The starting design is a nanobody (VHH) set against an EthD domain-containing protein from Xanthomonadales.

Target sequence: MIRLNILYPNTPGTRFDIDYYLATHMPMAKRLFGDVLKEVTLEYGMAGVEPGSPPAYIMSCHMRFESIEAFMDAWSQIGEQLGGDIPNYTDAAPLIQFSRIVPFD

Starting nanobody: QVQLVESGGGLVQAGGSLRLSCAASGSISYVYEEGWYRQAPGKQRELVATIILGYFLNYADSVKGRFTISRDNAKNTVYLQMNSLKPEDTAVYYCRHVRVRNNEFYDYWGQGTQVTVSS

Predicted starting complex, target first:
């Protein structure tokens, strides 16, 4: 089990259309991935640690897949639709990584 | 096996433009990242521009607004449009792919193409 992390930095001047992202982009992602996407969590940035400071990330998206290859196989078929939609909600350059899920009790 | 073939390097005067091309051949494996790195004499190789998952663009601060990375999916080719070139852009430019096969990442490099920007 792995997680794809997509973190959208809160850089001054960055455009991020949260309404489009939640109403159009992410529902499309869920539909296109189908059962390949095992879980999705979205986190909207609230604040930084310093009083009154903005969050480091506008939005964080965390998607769970069985494997990196399972994600890449799906992406090879749906990436044009889903990736081509990115300009409709953001001009940000997100930070992207794959993470192994570490059990913790 | 993946093969990366670079073209478009050369000598150009400051303020000029060049367009680099990187054509990929071989396995139709999953491409995670593709892009351009450069190495000037006596310096470490540095990131210039990358495309992650075909759609997430990243640029070095030194090239933002002057360089544009793009992809032609039909030709399986990545381009680097370099405008407003400066002598500081002189380097060997390398095409790079990061690919996924058998749930692992594999790193592929081209042989490099020289870009020389004269005053």
């Amino acid at each position: 089990m792995i997680r794809l992390n997509i973190l959208y930095p809160n850089t001054p001047g960055t455009r991020f259309d949260i309404d489009y992202y939640l109403a159009t982009h992410m529902p499309m992602a869920k539909r296109l991935f189908g059962d390949v996407l095992k879980e999705v969590t979205l986190e909207y940035g609230m604040a930084g640690v310093e009083p009154g400071s903005p969050p480091a990330y506008i939005m964080s998206c965390h998607m769970r897949f069985e494997s990196i290859e399972a994600f890449m196989d799906a992406w090879s078929q749906i990436g044009e639709q889903l990736g081509g939609d990115i300009p409709n909600y953001t001009d940000a350059a997100p930070l992207i990584q794959f993470s192994r899920i570490v059990p913790f009790d | 096996q993946v093969q990366l073939v670079e073209s478009g390097g050369g000598l150009v005067q400051a303020g000029g433009s060049l367009r680099l091309s990187c054509a990929a051949s071989g396995s139709i494996s999953y491409v995670y990242e593709e892009g351009w790195y450069r190495q000037a004499p006596g310096k470490q190789r540095e990131l210039v521009a990358t495309i992650i998952l075909g759609y997430f663009l990243n640029y070095a601060d030194s090239v933002k607004g002057r360089f544009t990375i793009s992809r032609d999916n039909a030709k399986n080719t990545v381009y680097l449009q370099m405008n407003s070139l400066k002598p500081e852009d002189t380097a060997v430019y390398y095409c790079r792919h990061v690919r996924v096969r058998n749930n692992e990442f594999y790193d592929y490099w081209g042989q490099g193409t020289q870009v020389t920007v004269s005053s």

Numbering runs sequentially along each chain and follows no antibody scheme. Every structure and binding outcome here comes from computation, with nothing measured.

All three CDRs meet the target. In CDR1, Y30 lies against helical residues E69, M72 and D73, while Y32 reaches F98 on a strand. In CDR2, L53 sits among the target's F71, M72 and W75, Y55 covers G79, E80 and G83, and F56 meets I86, P94 and I96. CDR3 gathers around the target's S67, I68 and E69, with F105 extending to F98. Substitutions are always in the nanobody, and each variant is compared with the parent, the best design up to that point.

## Variant 1: L53I

L53 touches the target's F71, M72 and W75, and its backbone hydrogen-bonds to W75. The substitution is predicted to be harmless, and the parent stays. I53 keeps F71 and W75 but loses M72 and the hydrogen bond. A similarly sized aliphatic side chain apparently serves about as well.

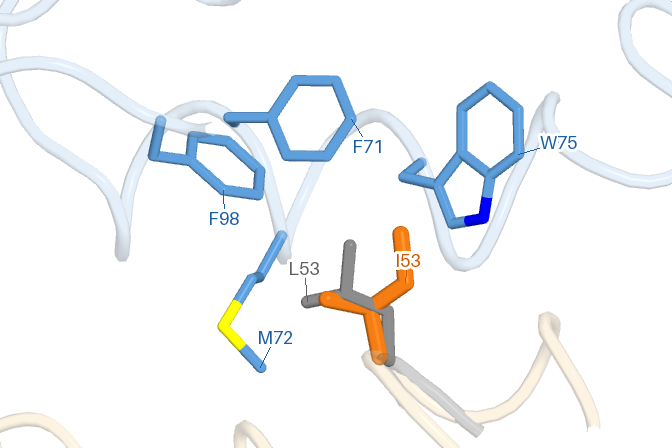
L53I near F71, M72 and W75, with the old binder laid onto the new pose, the old side chain gray, the new one orange and target residues blue. Here and below, any dashes link polar atoms that lie close in one sampled model; the description keeps to bonds found in a majority of the models.

## Variant 2: Y30R+L53W+Y55D

Y30 hydrogen-bonds to the target's D73, L53 adjoins F71, M72 and W75, and Y55 spans G79 to G83. The calculation disfavors the combination, so it is dropped. R30 forms a salt bridge with D73 but leaves M72, W53 reaches farther to L4, I96 and F98, and D55 trades its helix packing for a hydrogen bond to W75. The lost packing may outweigh these gains, though no single substitution can be blamed.

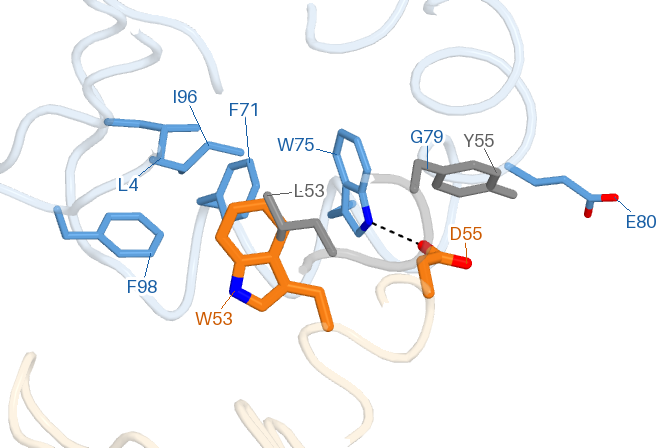
L53W and Y55D with target residues including F71, W75, G79 and E80.

## Variant 3: Y32F

Y32, in CDR1, rests against the target's F98. Removing its hydroxyl is predicted to be helpful, and this variant becomes the parent. F32 touches both I96 and F98, and the nanobody's I52 now reaches I96 too. These strand residues are nonpolar, so a plain ring probably fits better than one carrying a hydroxyl that is costly to take out of water.

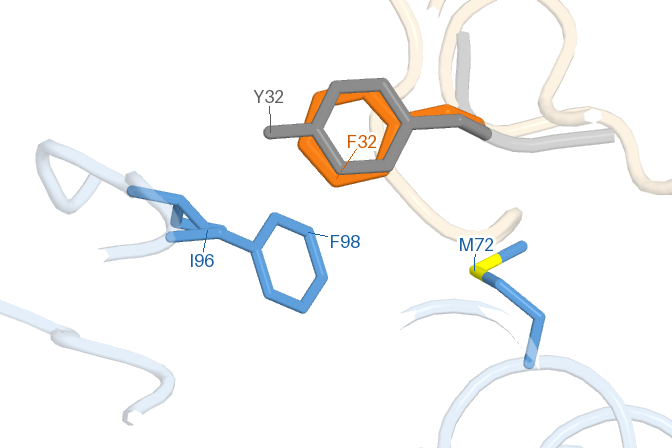
Y32F beside the target's M72, I96 and F98.

## Variant 4: Y30W

Y30 lies over the target's M72 and D73 and hydrogen-bonds to D73. Tryptophan is disfavored by the calculation and is not kept. W30 holds both neighbors and adds S76, but the hydrogen bond disappears, as does one from the nanobody's N103 to the target's E69 backbone. Those polar losses may together account for the result in this parent.

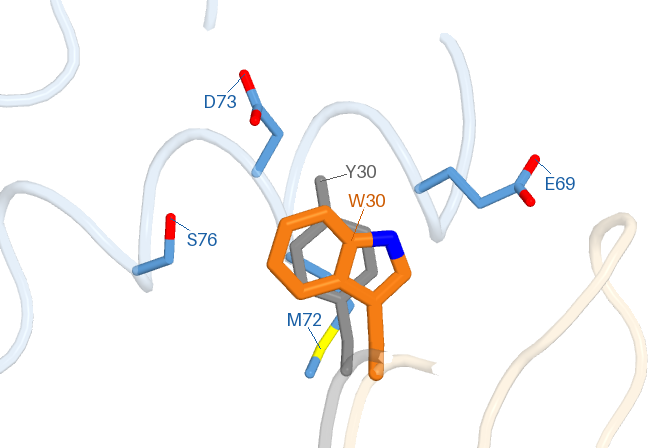
Y30W beside the target's E69, M72, D73 and S76.

## Variant 5: F56W+N103F

F56 nestles among the target's I86, P94 and I96, while N103 hydrogen-bonds to the backbone of I68 and E69. The pair is predicted to be very harmful, leaving the parent in place. W56 adds contacts with I6 and W75, but the ring of F103 cannot make asparagine's side-chain hydrogen bonds. That loss, crowding by the larger W56, or both could be responsible.

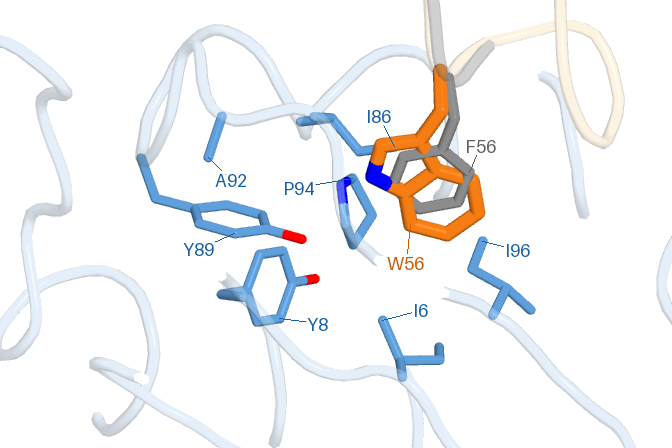
F56W among target residues including I6, I86, P94 and I96.

## Variant 6: I52L+R101E+N103T

I52 touches the target's I96, R101 only grazes E69, and N103 bonds to the I68 and E69 backbone. This set is disfavored and discarded. L52 and E101 keep roughly the old contacts, whereas T103 makes only glancing contact. Threonine may be too short to reach the backbone, although placing a glutamate near the target's E69 could also cost something.

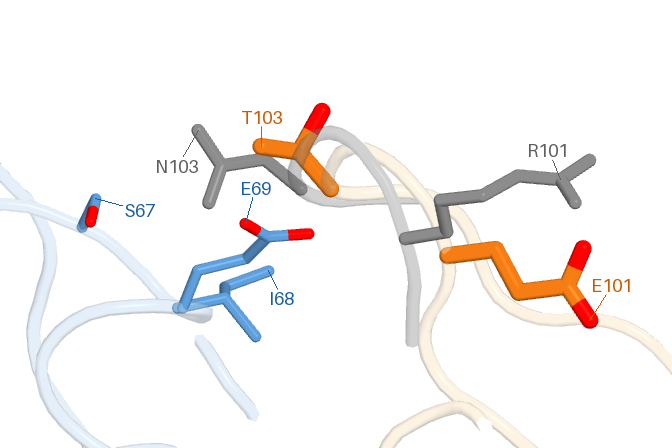
N103T and R101E near the target's S67, I68 and E69.

## Variant 7: I52N+N103K

The old residues again supply contact with the target's I96 and hydrogen bonds to its backbone at I68 and E69. The prediction is that this pair is harmful, so the parent stands. N52 puts a polar amide against nonpolar I96. K103 bonds to E69 only through its own backbone and forms no salt bridge, suggesting that a positive charge is not automatically rewarded near this glutamate.

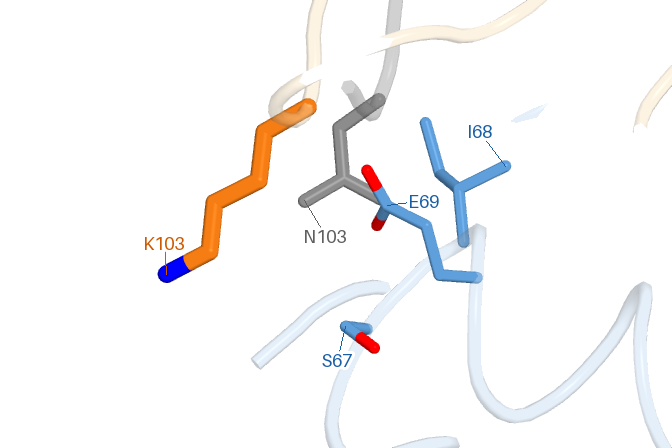
N103K near the target's S67, I68 and E69.

## Variant 8: Y30A+I52L+L53M

Y30 covers the target's M72 and D73, I52 meets I96, and L53 sits against F71, M72 and W75. The calculation strongly disfavors this variant, and none of it is retained. A30 loses D73, L52 has no lasting contact, and M53 packs only against F71, though its backbone bond to W75 survives. Thinner packing across both helix and strand probably explains the large drop.

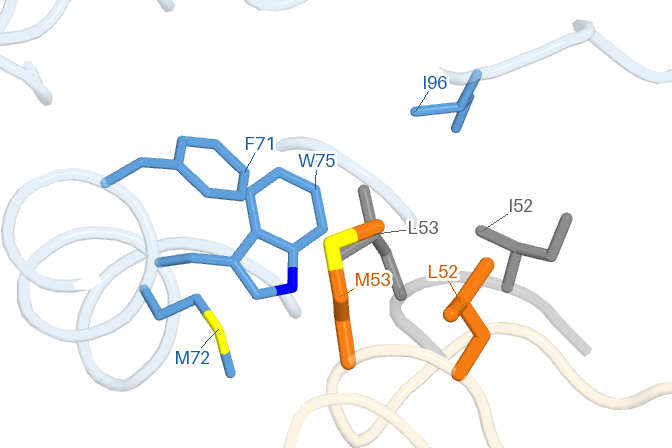
L53M and I52L with the target's F71, M72, W75 and I96.

## Variant 9: Y30R+Y55G+F105L

Three aromatics change: Y30 by the target's M72 and D73, Y55 over G79, E80, G83 and G84, and F105 between I68 and F98. Together the substitutions are predicted to be harmful and are set aside. R30 makes salt bridges with E69 and D73, but G55 scarcely reaches the target and L105 keeps only F98. The charge pairs, probably exposed to water, seem not to repay the missing packing.

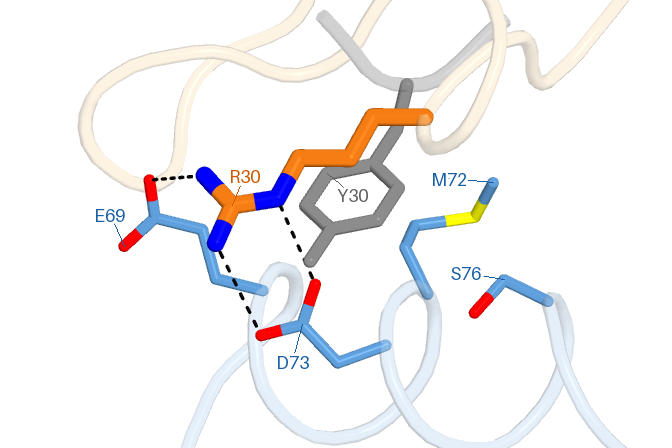
Y30R beside the target's E69, M72, D73 and S76.

## Variant 10: Y30R+Y55G+L57T

Y30 and Y55 lie on the same helical patches, and L57 just brushes the target's A93. This combination is disfavored too, and the parent remains. R30 pairs with D73 and touches M72, while neither G55 nor T57 holds a contact. The target's glycines leave a flat surface that a larger side chain can cover, and G55 likely forfeits that benefit.

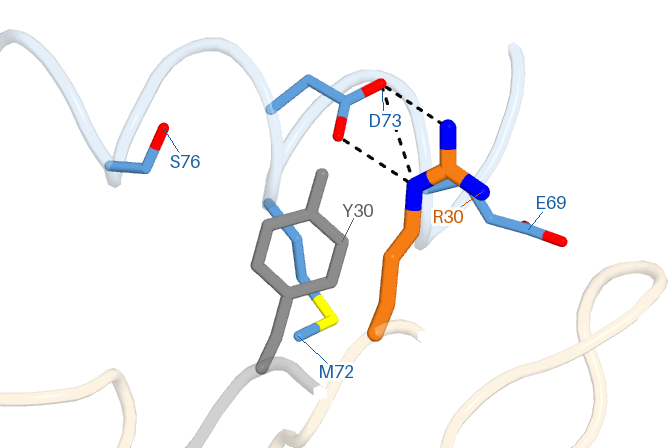
Y30R with the target's E69, M72, D73 and S76.

## Variant 11: L53Y

L53 occupies the hydrophobic patch formed by the target's F71, M72 and W75. Tyrosine here is predicted to be harmful and is not adopted. Y53 loses M72 and the backbone hydrogen bond, but so did the harmless I53. A likelier cause is that the bulky ring shifts the nanobody, since F32 and I52 both lose the target's I96.

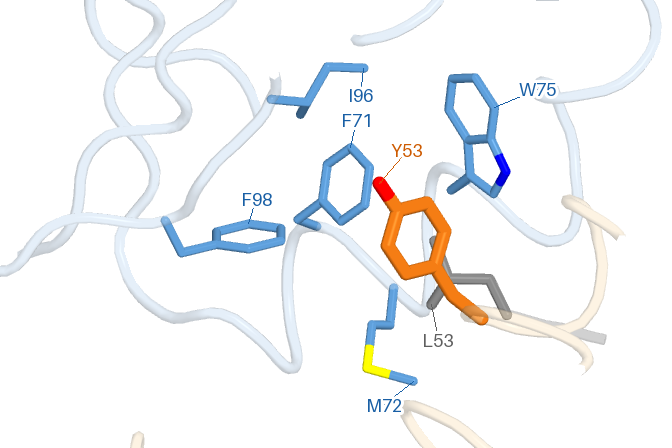
L53Y near the target's F71, M72, W75 and I96, with the old binder laid onto the new pose.

## Variant 12: Y55L

Y55 lies along the target's G79, E80, G83 and G84. Leucine is predicted to be harmless, with no gain to displace the parent. L55 keeps G79 and E80 and picks up W75, so nonpolar bulk appears sufficient without a ring. F32 and I52 lose I96 here as well, which shows that this loss alone need not be costly.

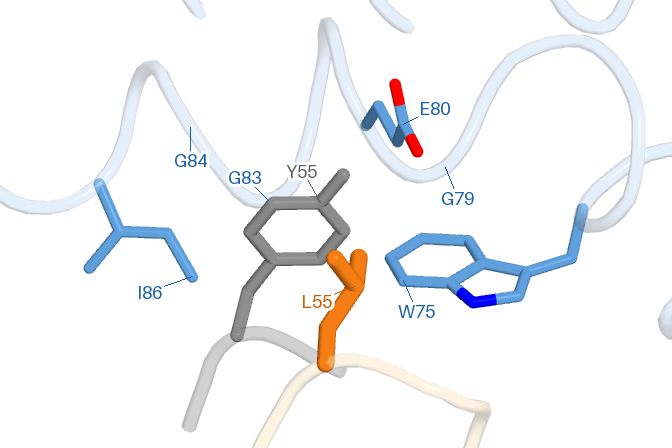
Y55L along target residues including W75, G79, E80 and G83.

## Variant 13: N103D+D107S

N103 hydrogen-bonds to the target's I68 and E69 backbone, while D107 has no stable contact. The calculation favors the pair, making it the new parent. D103 keeps those bonds and adds packing against S67 and I68, and S107 stays out of contact. Aspartate suits the free backbone NH groups at the start of a helix, which may outweigh repulsion from E69. The two substitutions are not tested separately, so the credit is uncertain.

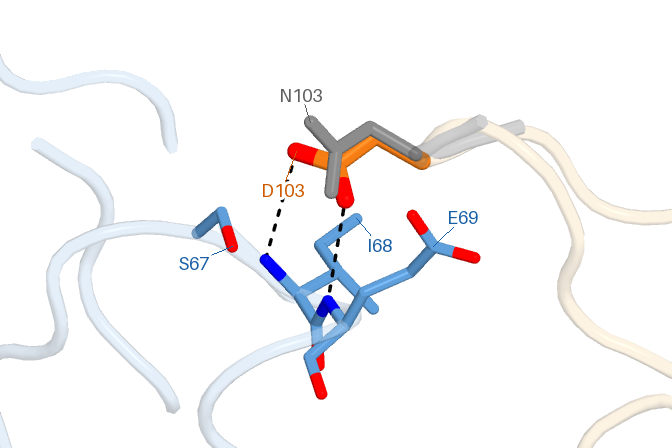
N103D at the target's S67, I68 and E69.

## Variant 14: E34M+N102D+Y106H

Of these residues only N102 engages the target, through a backbone hydrogen bond to E69. The set is predicted to be harmless, and the parent is unchanged. D102 preserves the bond despite bringing a like charge close to E69, while M34 and H106 make no lasting contact. A backbone interaction can plausibly survive a change of side chain.

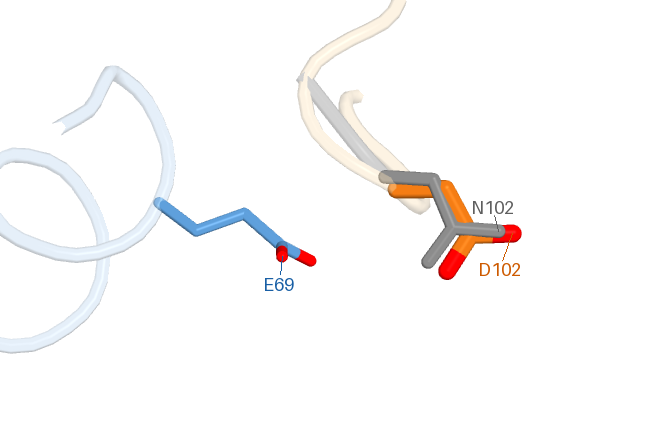
N102D beside the target's E69.

## Variant 15: E34M+N102D+F105L

E34 is out of contact, N102 bonds through its backbone to the target's E69, and F105 touches I68 and F98. This combination is predicted to be helpful and becomes the parent. L105 keeps both hydrophobic partners, D102 now only skims E69, and M34 remains away from the target. Comparison with variant 14 points toward F105L, but that variant also carried Y106H, and F105L appeared in disfavored variant 9. The contacts do not explain the gain.

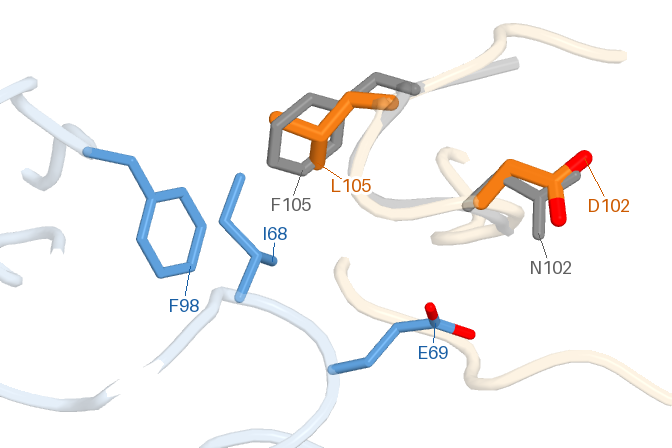
F105L and N102D with the target's I68, E69 and F98.

## Variant 16: Y30W

In the current parent, Y30 touches the target's M72, D73 and S76 and hydrogen-bonds to D73. This time tryptophan is predicted to be harmless, though it is not carried forward. W30 covers E69, M72 and D73 without the hydrogen bond, so that bond cannot be essential. Unlike in variant 4, position 103 keeps its bonds to the target backbone, which may explain the difference.

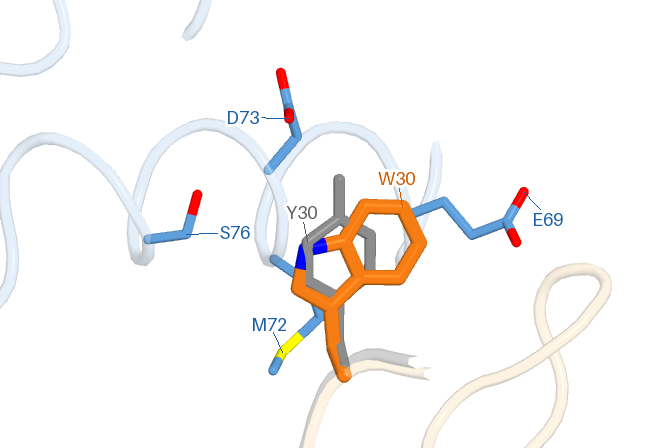
Y30W against the target's E69, M72, D73 and S76.

## Variant 17: V31K+Y55P

V31 makes marginal contact with the target's M72, and Y55 covers G79, E80, G83 and G84. The pair is heavily disfavored by the calculation, and the parent stays. K31 remains peripheral, while P55 shifts to W75, G83 and I86, and the nanobody's F32 loses M72 and I96. Proline's constrained backbone may distort CDR2, although a cost from the lysine cannot be excluded.

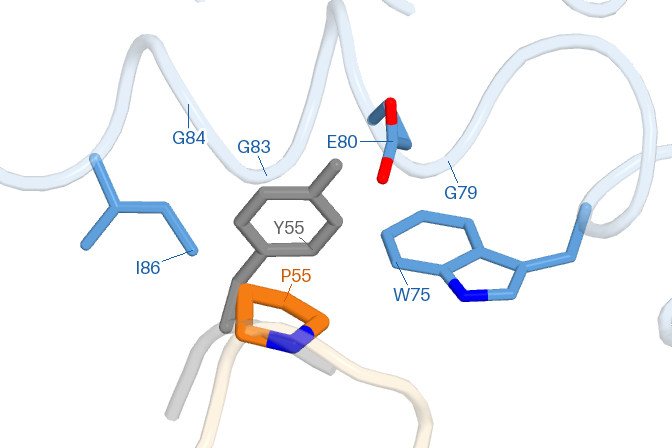
Y55P among target residues including W75, G79, G83 and I86.

## Variant 18: L53Y+D103S

L53 sits against the target's F71, M72 and W75, and D103 holds the I68 and E69 backbone. Replacing both is predicted to be severely harmful, so neither change is kept. Y53 reaches L4 and I96 but leaves M72, and S103 bonds to E69 while losing S67 and I68. Tyrosine was already disfavored alone, and a looser hold on the start of the helix probably adds to the cost.

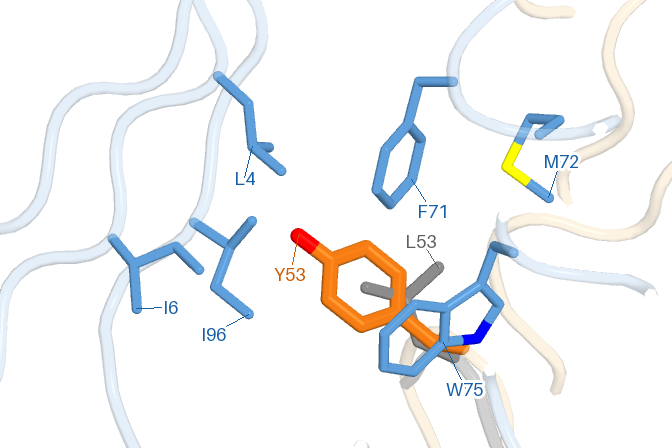
L53Y among target residues including L4, F71, W75 and I96.

## Variant 19: R101V

R101 lies at the edge of the interface, hardly meeting the target's E69. Valine is predicted to be harmless, and the parent is retained. V101 is equally peripheral, suggesting that the arginine's charge contributes little.

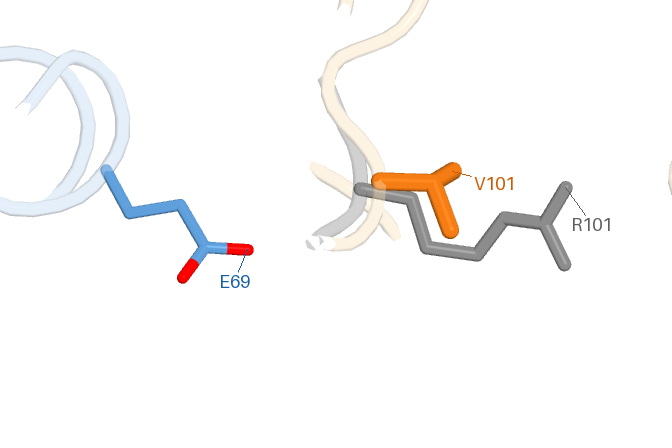
R101V near the target's E69.

## What the target wants

The best design is variant 15, which carries Y32F+E34M+N102D+N103D+F105L+D107S. The calculation favors it by a wide margin over the start and models its interface with confidence.

Final nanobody: QVQLVESGGGLVQAGGSLRLSCAASGSISYVFEMGWYRQAPGKQRELVATIILGYFLNYADSVKGRFTISRDNAKNTVYLQMNSLKPEDTAVYYCRHVRVRDDELYSYWGQGTQVTVSS

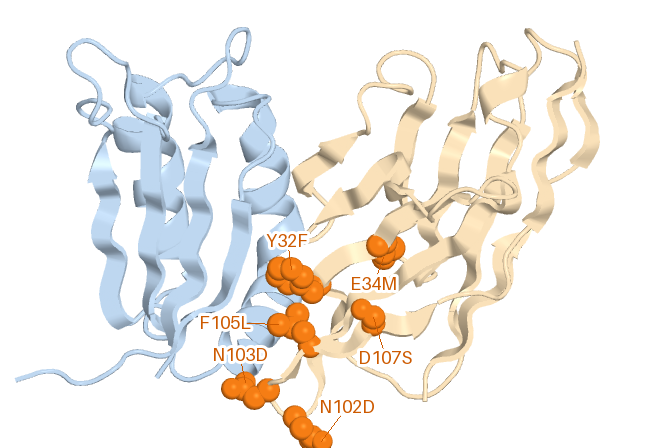
The whole final complex, with the target pale blue, the nanobody pale orange and side chains that differ from the start shown as orange spheres.

The predictions favor a mostly hydrophobic interface spanning the target's helices and its strand residues I96 and F98. Phenylalanine at nanobody position 32 is the one improvement isolated by a single substitution. Position 53 suits leucine or isoleucine against F71 and W75, and position 55 suits tyrosine or leucine along the glycine-rich helix. Position 30 does best with an aromatic over M72 and D73, tyrosine being more dependable than tryptophan. The best design also keeps I52 on the target's I96 and F56 among I86, P94 and I96, and places L105 against I68 and F98.

The main polar feature is position 103, where the predictions favor aspartate or asparagine bonding to the target's I68 and E69 backbone. Position 101 tolerates the loss of its charge.

The calculations argue against large aromatics at 53. They also disfavor, though only in combinations, glycine, proline or aspartate at 55, arginine or alanine at 30, and other side chains tried at 103. No variant that adds a salt bridge to the target's E69 or D73 is favored, so close nonpolar fit and backbone hydrogen bonding look like better guides than charge matching.